A binder for this site on a CUB domain-containing protein from Meloidogyne must engage a surface made of strands and loops, where positively charged side chains lie beside aromatic and aliphatic ones. The chemical problem is to cover the nonpolar groups while leaving each charge either solvated or paired.

The target sequence is: MLYYNLIFIYYILLQLQLLINSYGDMDWYSHREKTFEKTFDSNFKKGVIKSPGFPDKYSNYLDSKWNIYPEENTFIYAELKSFETEENYDILDVYQTKWNASELIKTKLASLSGEKNVNVAVEHHNFSSPINGGLFFKFVTDSGSTHRGFEISFSRRYKIKFFV

The starting design, a helical minibinder of 69 residues, is: QELKIPAVDDGKSPYEMVEQTREANGGGDLTAEQIIAVLEKLIASPNYSDDNRQEAQLALDDVRAERAQ

The predicted pose of the binder on its target:
Amino acid sequence: MLYYNLIFIYYILLQLQLLINSYGDMDWYSHREKTFEKTFDSNFKKGVIKSPGFPDKYSNYLDSKWNIYPEENTFIYAELKSFETEENYDILDVYQTKWNASELIKTKLASLSGEKNVNVAVEHHNFSSPINGGLFFKFVTDSGSTHRGFEISFSRRYKIKFFV
Amino acid sequence: QELKIPAVDDGKSPYEMVEQTREANGGGDLTAEQIIAVLEKLIASPNYSDDNRQEAQLALDDVRAERAQ
């Protein structure tokens, strides 16, 4: 009697352990957007771009893109607020953009990786598009160590005009 | 003759303050020197937030660079 009860209890505990492990695997929904492109048009005068999971560690095999569209008589100003990635491996590429007819032309401004201490003036990273231009960000990660990632704030600003 | 510059209002961006200044002075175009004067007043004002002050500095640098062309 008692011996069978202990075997049954052990079997139930084993099944619970397998179920718990299965639920751990199902938590992948918090990382499901590994490949995406988010767009920001003139309705977004300000915004924030974060690596997936920030301030928690980002995942491997990301291919994440953010497109702040060019709009007439405006430009985009962006400031790096936090940055920590695996140096030379997990790279944030920054581009300025412009329209050529219906084609979006991208020109690379920078490739960032490693740790940037934004509280030290020499490590501030600010990006500005040309007038009528935009900014485009691409974050690509592969296997290996992951870190906190990054946060970038941006604003769309009007060009101030004058006469001579 | 004297440029009428409205009181600094942190609820307004540097662009909006320049537009308000334009309106206060008859609605015509401002010279680069007049826009610089507005932007310098904004940057110096204790009533402007750091975000607005930084935007004003960027605009000031841009106006100075464009004037030098």

All structures and binding outcomes described here are predictions, with no affinity measurements behind them. Each step makes one or more replacements in the current lead, initially the starting design, which cannot be placed reliably on the target. Residues belong to the binder unless identified as the target's.

## Step 1: Y15L+V18L

Where Y15L+V18L is made, the binder's predicted affinity slips. Helix 1 loses an aromatic ring and gains bulk at position 18, but neither design has a dependable pose from which to explain the result. The starting design remains the current lead.

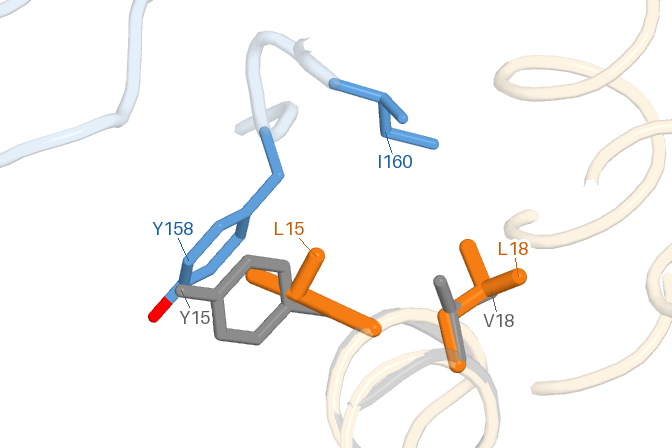
Y15L+V18L near target Y158 and I160, with the old binder laid onto the new pose, old side chains gray, new ones orange and target residues blue. The close-ups each come from a single predicted structure, whose polar contacts are dashed; the text goes by what most predictions agree on, which may be fewer bonds.

## Step 2: D29G+I35V

The predicted effect of D29G+I35V on binding is positive, and both replacements are carried forward. A credible pose emerges, with loop residue G29 grazing target F163 and V35 of helix 2 resting against target I160. A more flexible, less acidic loop may help, as may the smaller helix side chain, but their contributions cannot be separated.

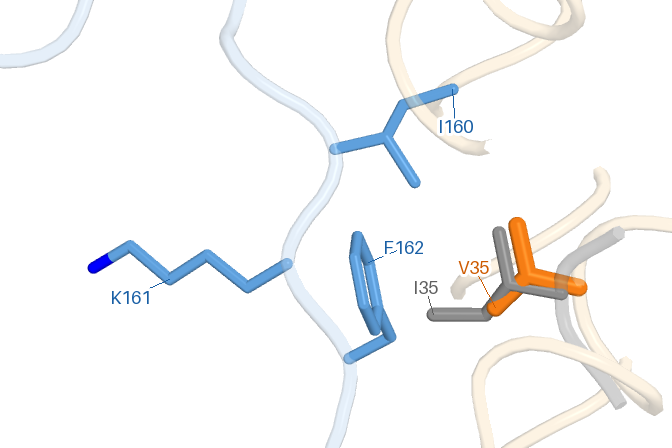
I35V beside target I160, K161 and F162.

## Step 3: G29Y+D62Y

Following G29Y+D62Y, the target is expected to be bound far worse than by the current lead. Previously, G29 and helix 3 residue D62 only brush target F163 and K159, respectively. The variant has no reliable placement, perhaps because the rings crowd the interface or because an acid is removed near basic residues.

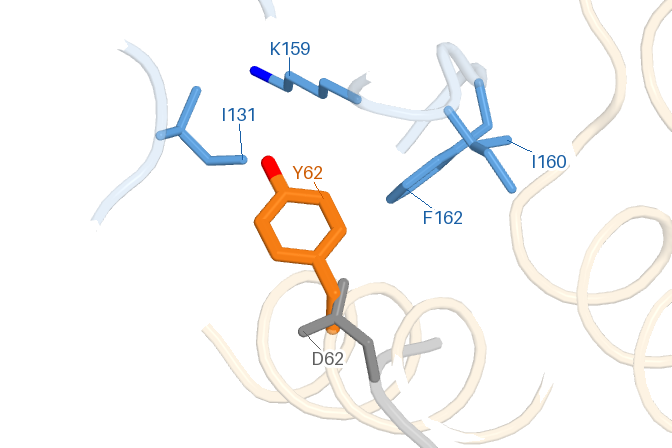
D62Y with target I131, K159, I160 and F162.

## Step 4: L30V+A32Y

With L30V+A32Y, modelled affinity falls sharply. In the current lead, L30 and A32 both form backbone hydrogen bonds with target F163, and A32 lies against target F162. Branching near the loop backbone or added bulk on helix 2 could disturb this pairing, though the variant's pose is too uncertain to tell.

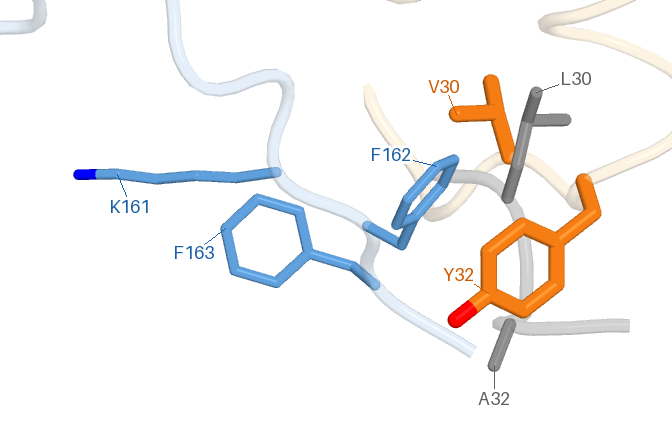
L30V+A32Y alongside target K161, F162 and F163.

## Step 5: G29E+V35S

The computed effect of G29E+V35S on binding is negative. Serine is a poor substitute for valine against the hydrocarbon of target I160, while glutamate returns an acid to the loop near target F163. Either could explain why the pose becomes uncertain, and neither is kept.

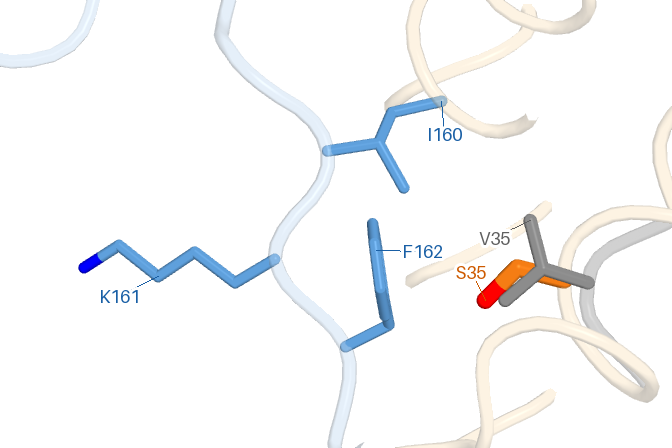
V35S near target I160, K161 and F162.

## Step 6: Y15A+V63L

After Y15A+V63L, predicted binding is much weaker than the current lead's. Alanine removes a ring that lies across target Y158, K159 and I160, and leucine enlarges a side chain already touching target F162. Lost packing and crowding are both plausible causes, but no trustworthy pose distinguishes them.

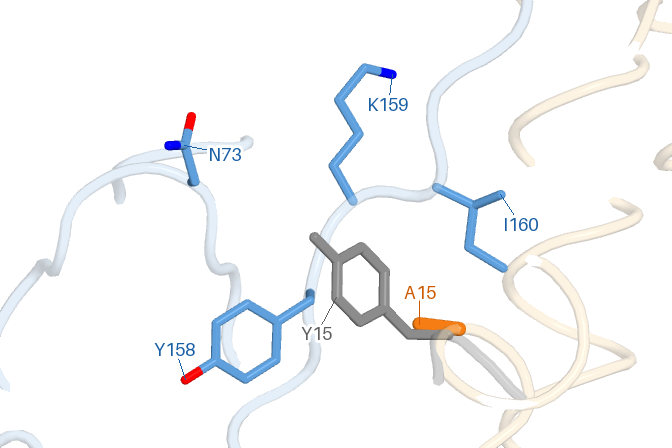
Y15A with target N73, Y158, K159 and I160.

## Step 7: E55S

Where E55S is made, predicted affinity climbs steeply, and the variant becomes the current lead. On helix 3, E55 lies against target R157, whereas S55 meets target Y158. S13 and P14 also reach that tyrosine, and Y15 reaches target N73.

The shorter side chain appears to let the binder settle differently around target Y158. This evidently outweighs losing the A32 backbone hydrogen bond to target F163, the D51 salt bridge to target K46 and the L58 contact with target Y77.

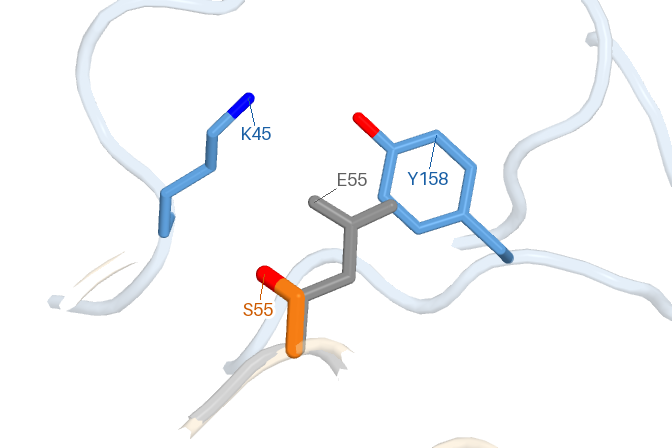
E55S near target K45 and Y158, with the old binder laid onto the new pose.

## Step 8: A59F

The predicted effect of A59F is strongly negative. A59 on helix 3 lightly touches target Y158 and I160, and the variant cannot be positioned with confidence. There is probably room here for a methyl group but not a phenyl ring, so light contact need not mean spare space.

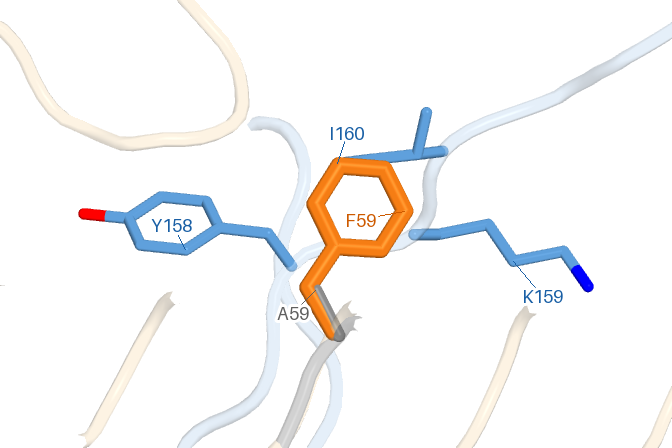
A59F overlaid on the earlier pose, with target Y158, K159 and I160.

## Step 9: R67W

Following R67W, the target is expected to be bound about as well as by the current lead. Tryptophan rests against target F162, which arginine only skims, yet fuller contact near the end of helix 3 brings no clear advantage. R67 is retained.

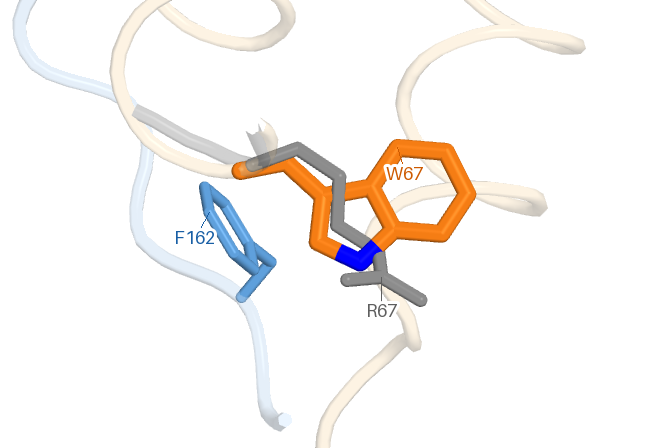
R67W beside target F162.

## Step 10: S13N+Q54Y

With S13N+Q54Y, modelled affinity rises, and both replacements join the current lead. N13 keeps the loop's contact with target Y158 and adds a hydrogen bond to it. Q54 touches target K46 alone, whereas Y54 spans target K45 and K46, whose methylene chains can suit an aromatic face. Y15 also gains a hydrogen bond to target N73. Either replacement, or both, may supply the benefit.

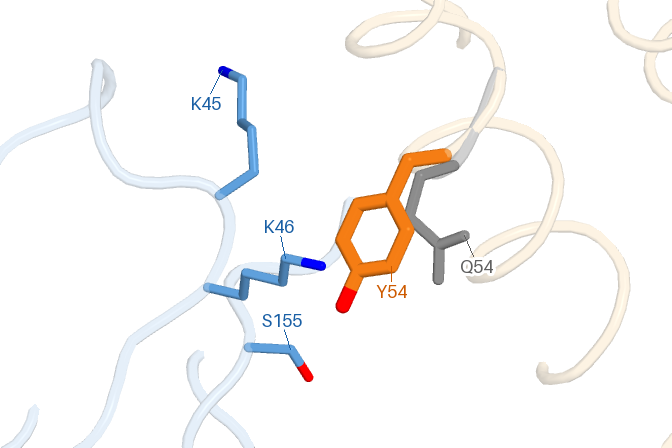
Q54Y with target K45, K46 and S155.

## Step 11: Y15A+E66Q

The computed effect of Y15A+E66Q is strongly negative. A15 still touches target Y158 but loses the tyrosine's packing and hydrogen bond with target N73. Q66 stays against target F162 but, being neutral, forfeits the salt bridge to target K159. The N13 hydrogen bond to target Y158 and the D62 salt bridge to target R157 also disappear as D62 meets target F75, suggesting that the polar contacts support one another.

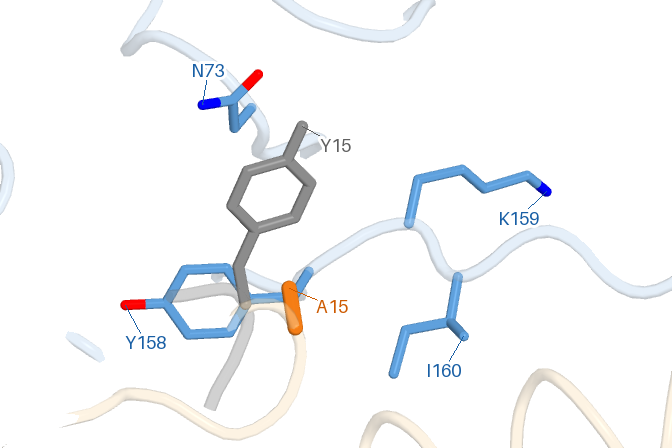
Y15A near target N73, Y158, K159 and I160.

## Step 12: L30H+E66I

After L30H+E66I, predicted binding is far poorer than the current lead's. Isoleucine cannot reproduce the charge pairing of E66 with target K159, and histidine may unsettle the loop whose backbone bonds to target F163. Without a reliable pose, both explanations remain tentative.

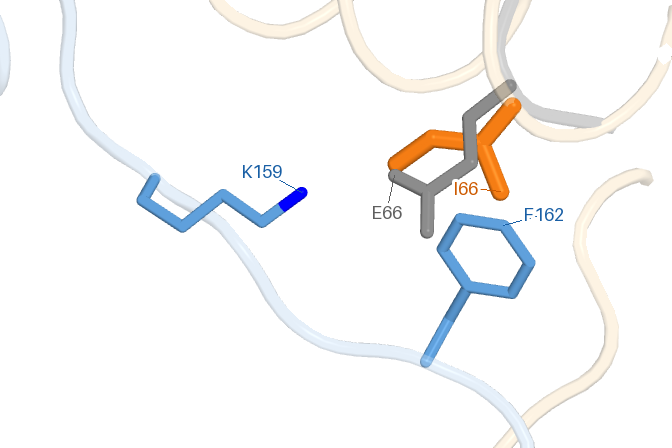
E66I overlaid on the earlier pose, with target K159 and F162.

## Step 13: V18L+D62A

Where V18L+D62A is made, predicted affinity drops steeply. Alanine removes the carboxylate paired with target R157, and leucine may be too large where V18 meets target I160. The variant's placement is uncertain, and neither replacement is tested alone.

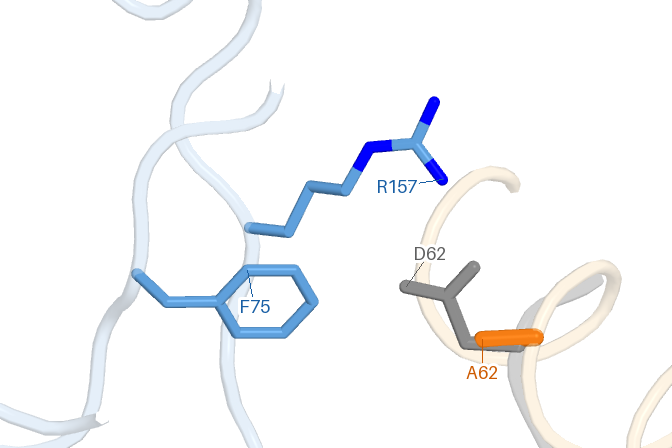
D62A overlaid on the earlier pose, with target F75 and R157.

## Step 14: A32W+E66I

The modelled effect of A32W+E66I is again strongly negative. Both positions still touch target F162, V35 joins them, and W32 restores a backbone hydrogen bond to target F163. These gains apparently cannot offset losing the E66 salt bridge to target K159 and the Y15 hydrogen bond to target N73.

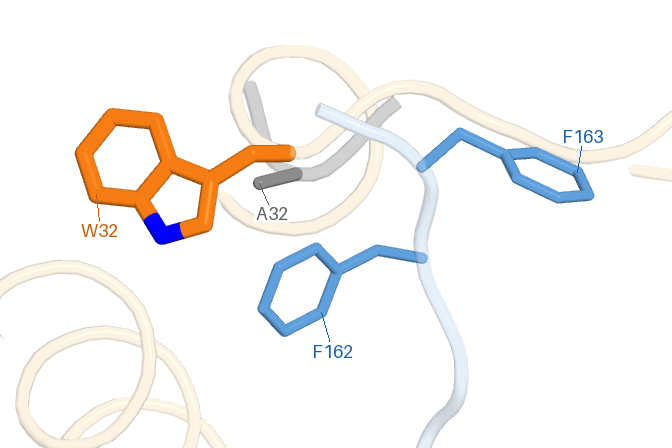
A32W beside target F162 and F163.

## Step 15: Y15E+A32F

Following Y15E+A32F, the target is expected to be bound worse than by the current lead. F32 keeps alanine's contact with target F162 and adds a backbone hydrogen bond to target F163, while packing grows around target I160 and F162. However, E15 retains contact only with target Y158, leaving target N73, and N13 loses its hydrogen bond. Removal of the tyrosine is a plausible cause, though it is not isolated.

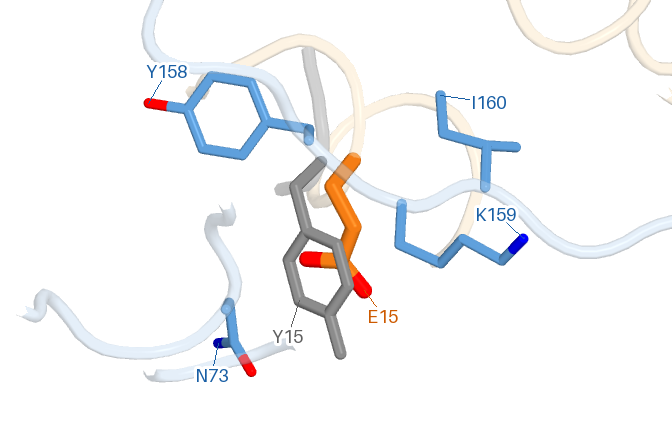
Y15E with target N73, Y158, K159 and I160.

## Step 16: L39V+L58K

With L39V+L58K, computed affinity falls sharply. Valine shortens the helix 2 side chain that reaches target I160, and lysine puts a positive charge where L58 lies against target R157. Looser packing or repulsion could be responsible, but no dependable pose confirms either.

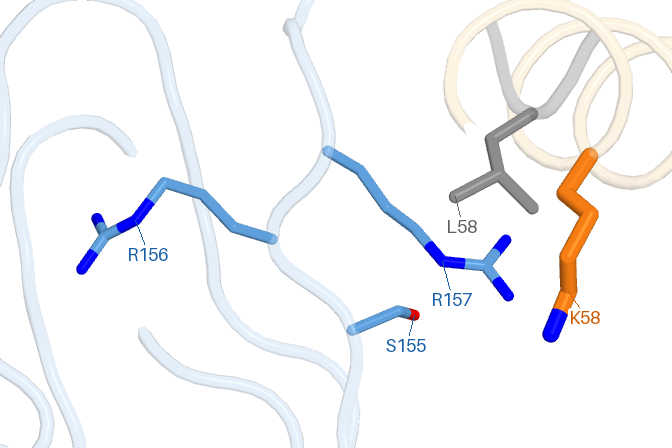
L58K overlaid on the earlier pose, with target S155, R156 and R157.

## What the target asks of a binder

The best design overall comes from step 10. It carries S13N+D29G+I35V+Q54Y+E55S and is predicted to bind far better than the start.

Its sequence is: QELKIPAVDDGKNPYEMVEQTREANGGGGLTAEQVIAVLEKLIASPNYSDDNRYSAQLALDDVRAERAQ

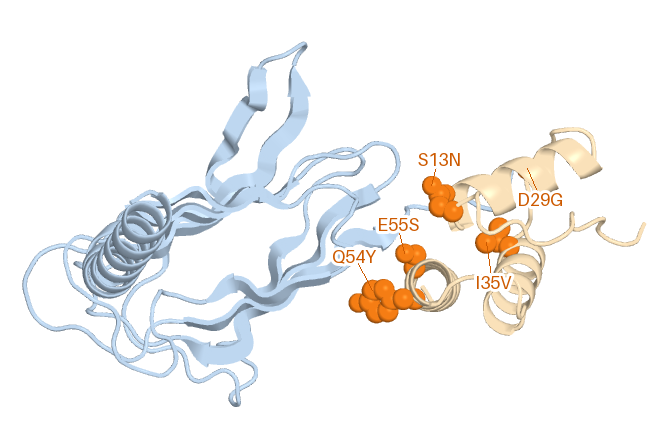
The final complex, with the target pale blue, the binder pale orange and side chains that differ from the start as orange spheres.

The predictions favor modest aliphatic side chains along the target's hydrophobic loop, with V18, V35, L39 and A59 around target I160, A32 and V63 against target F162, and the L30 backbone bonded to target F163. Target Y158 is best met by N13, P14, Y15 and a small residue at position 55, where serine gives the clearest single gain. Tyrosine suits position 15, bonding to target N73, and position 54, covering target K45 and K46. Acids are favored at positions 62 and 66, opposite target R157 and K159, with nonpolar L58 beside that arginine.

The predictions disfavor a large ring at position 59. On the less direct evidence of paired replacements, they also disfavor removing Y15 or either acid, making position 35 polar, or placing a cation at position 58. Extra aromatic bulk near target F162 yields no net predicted gain in any variant tried.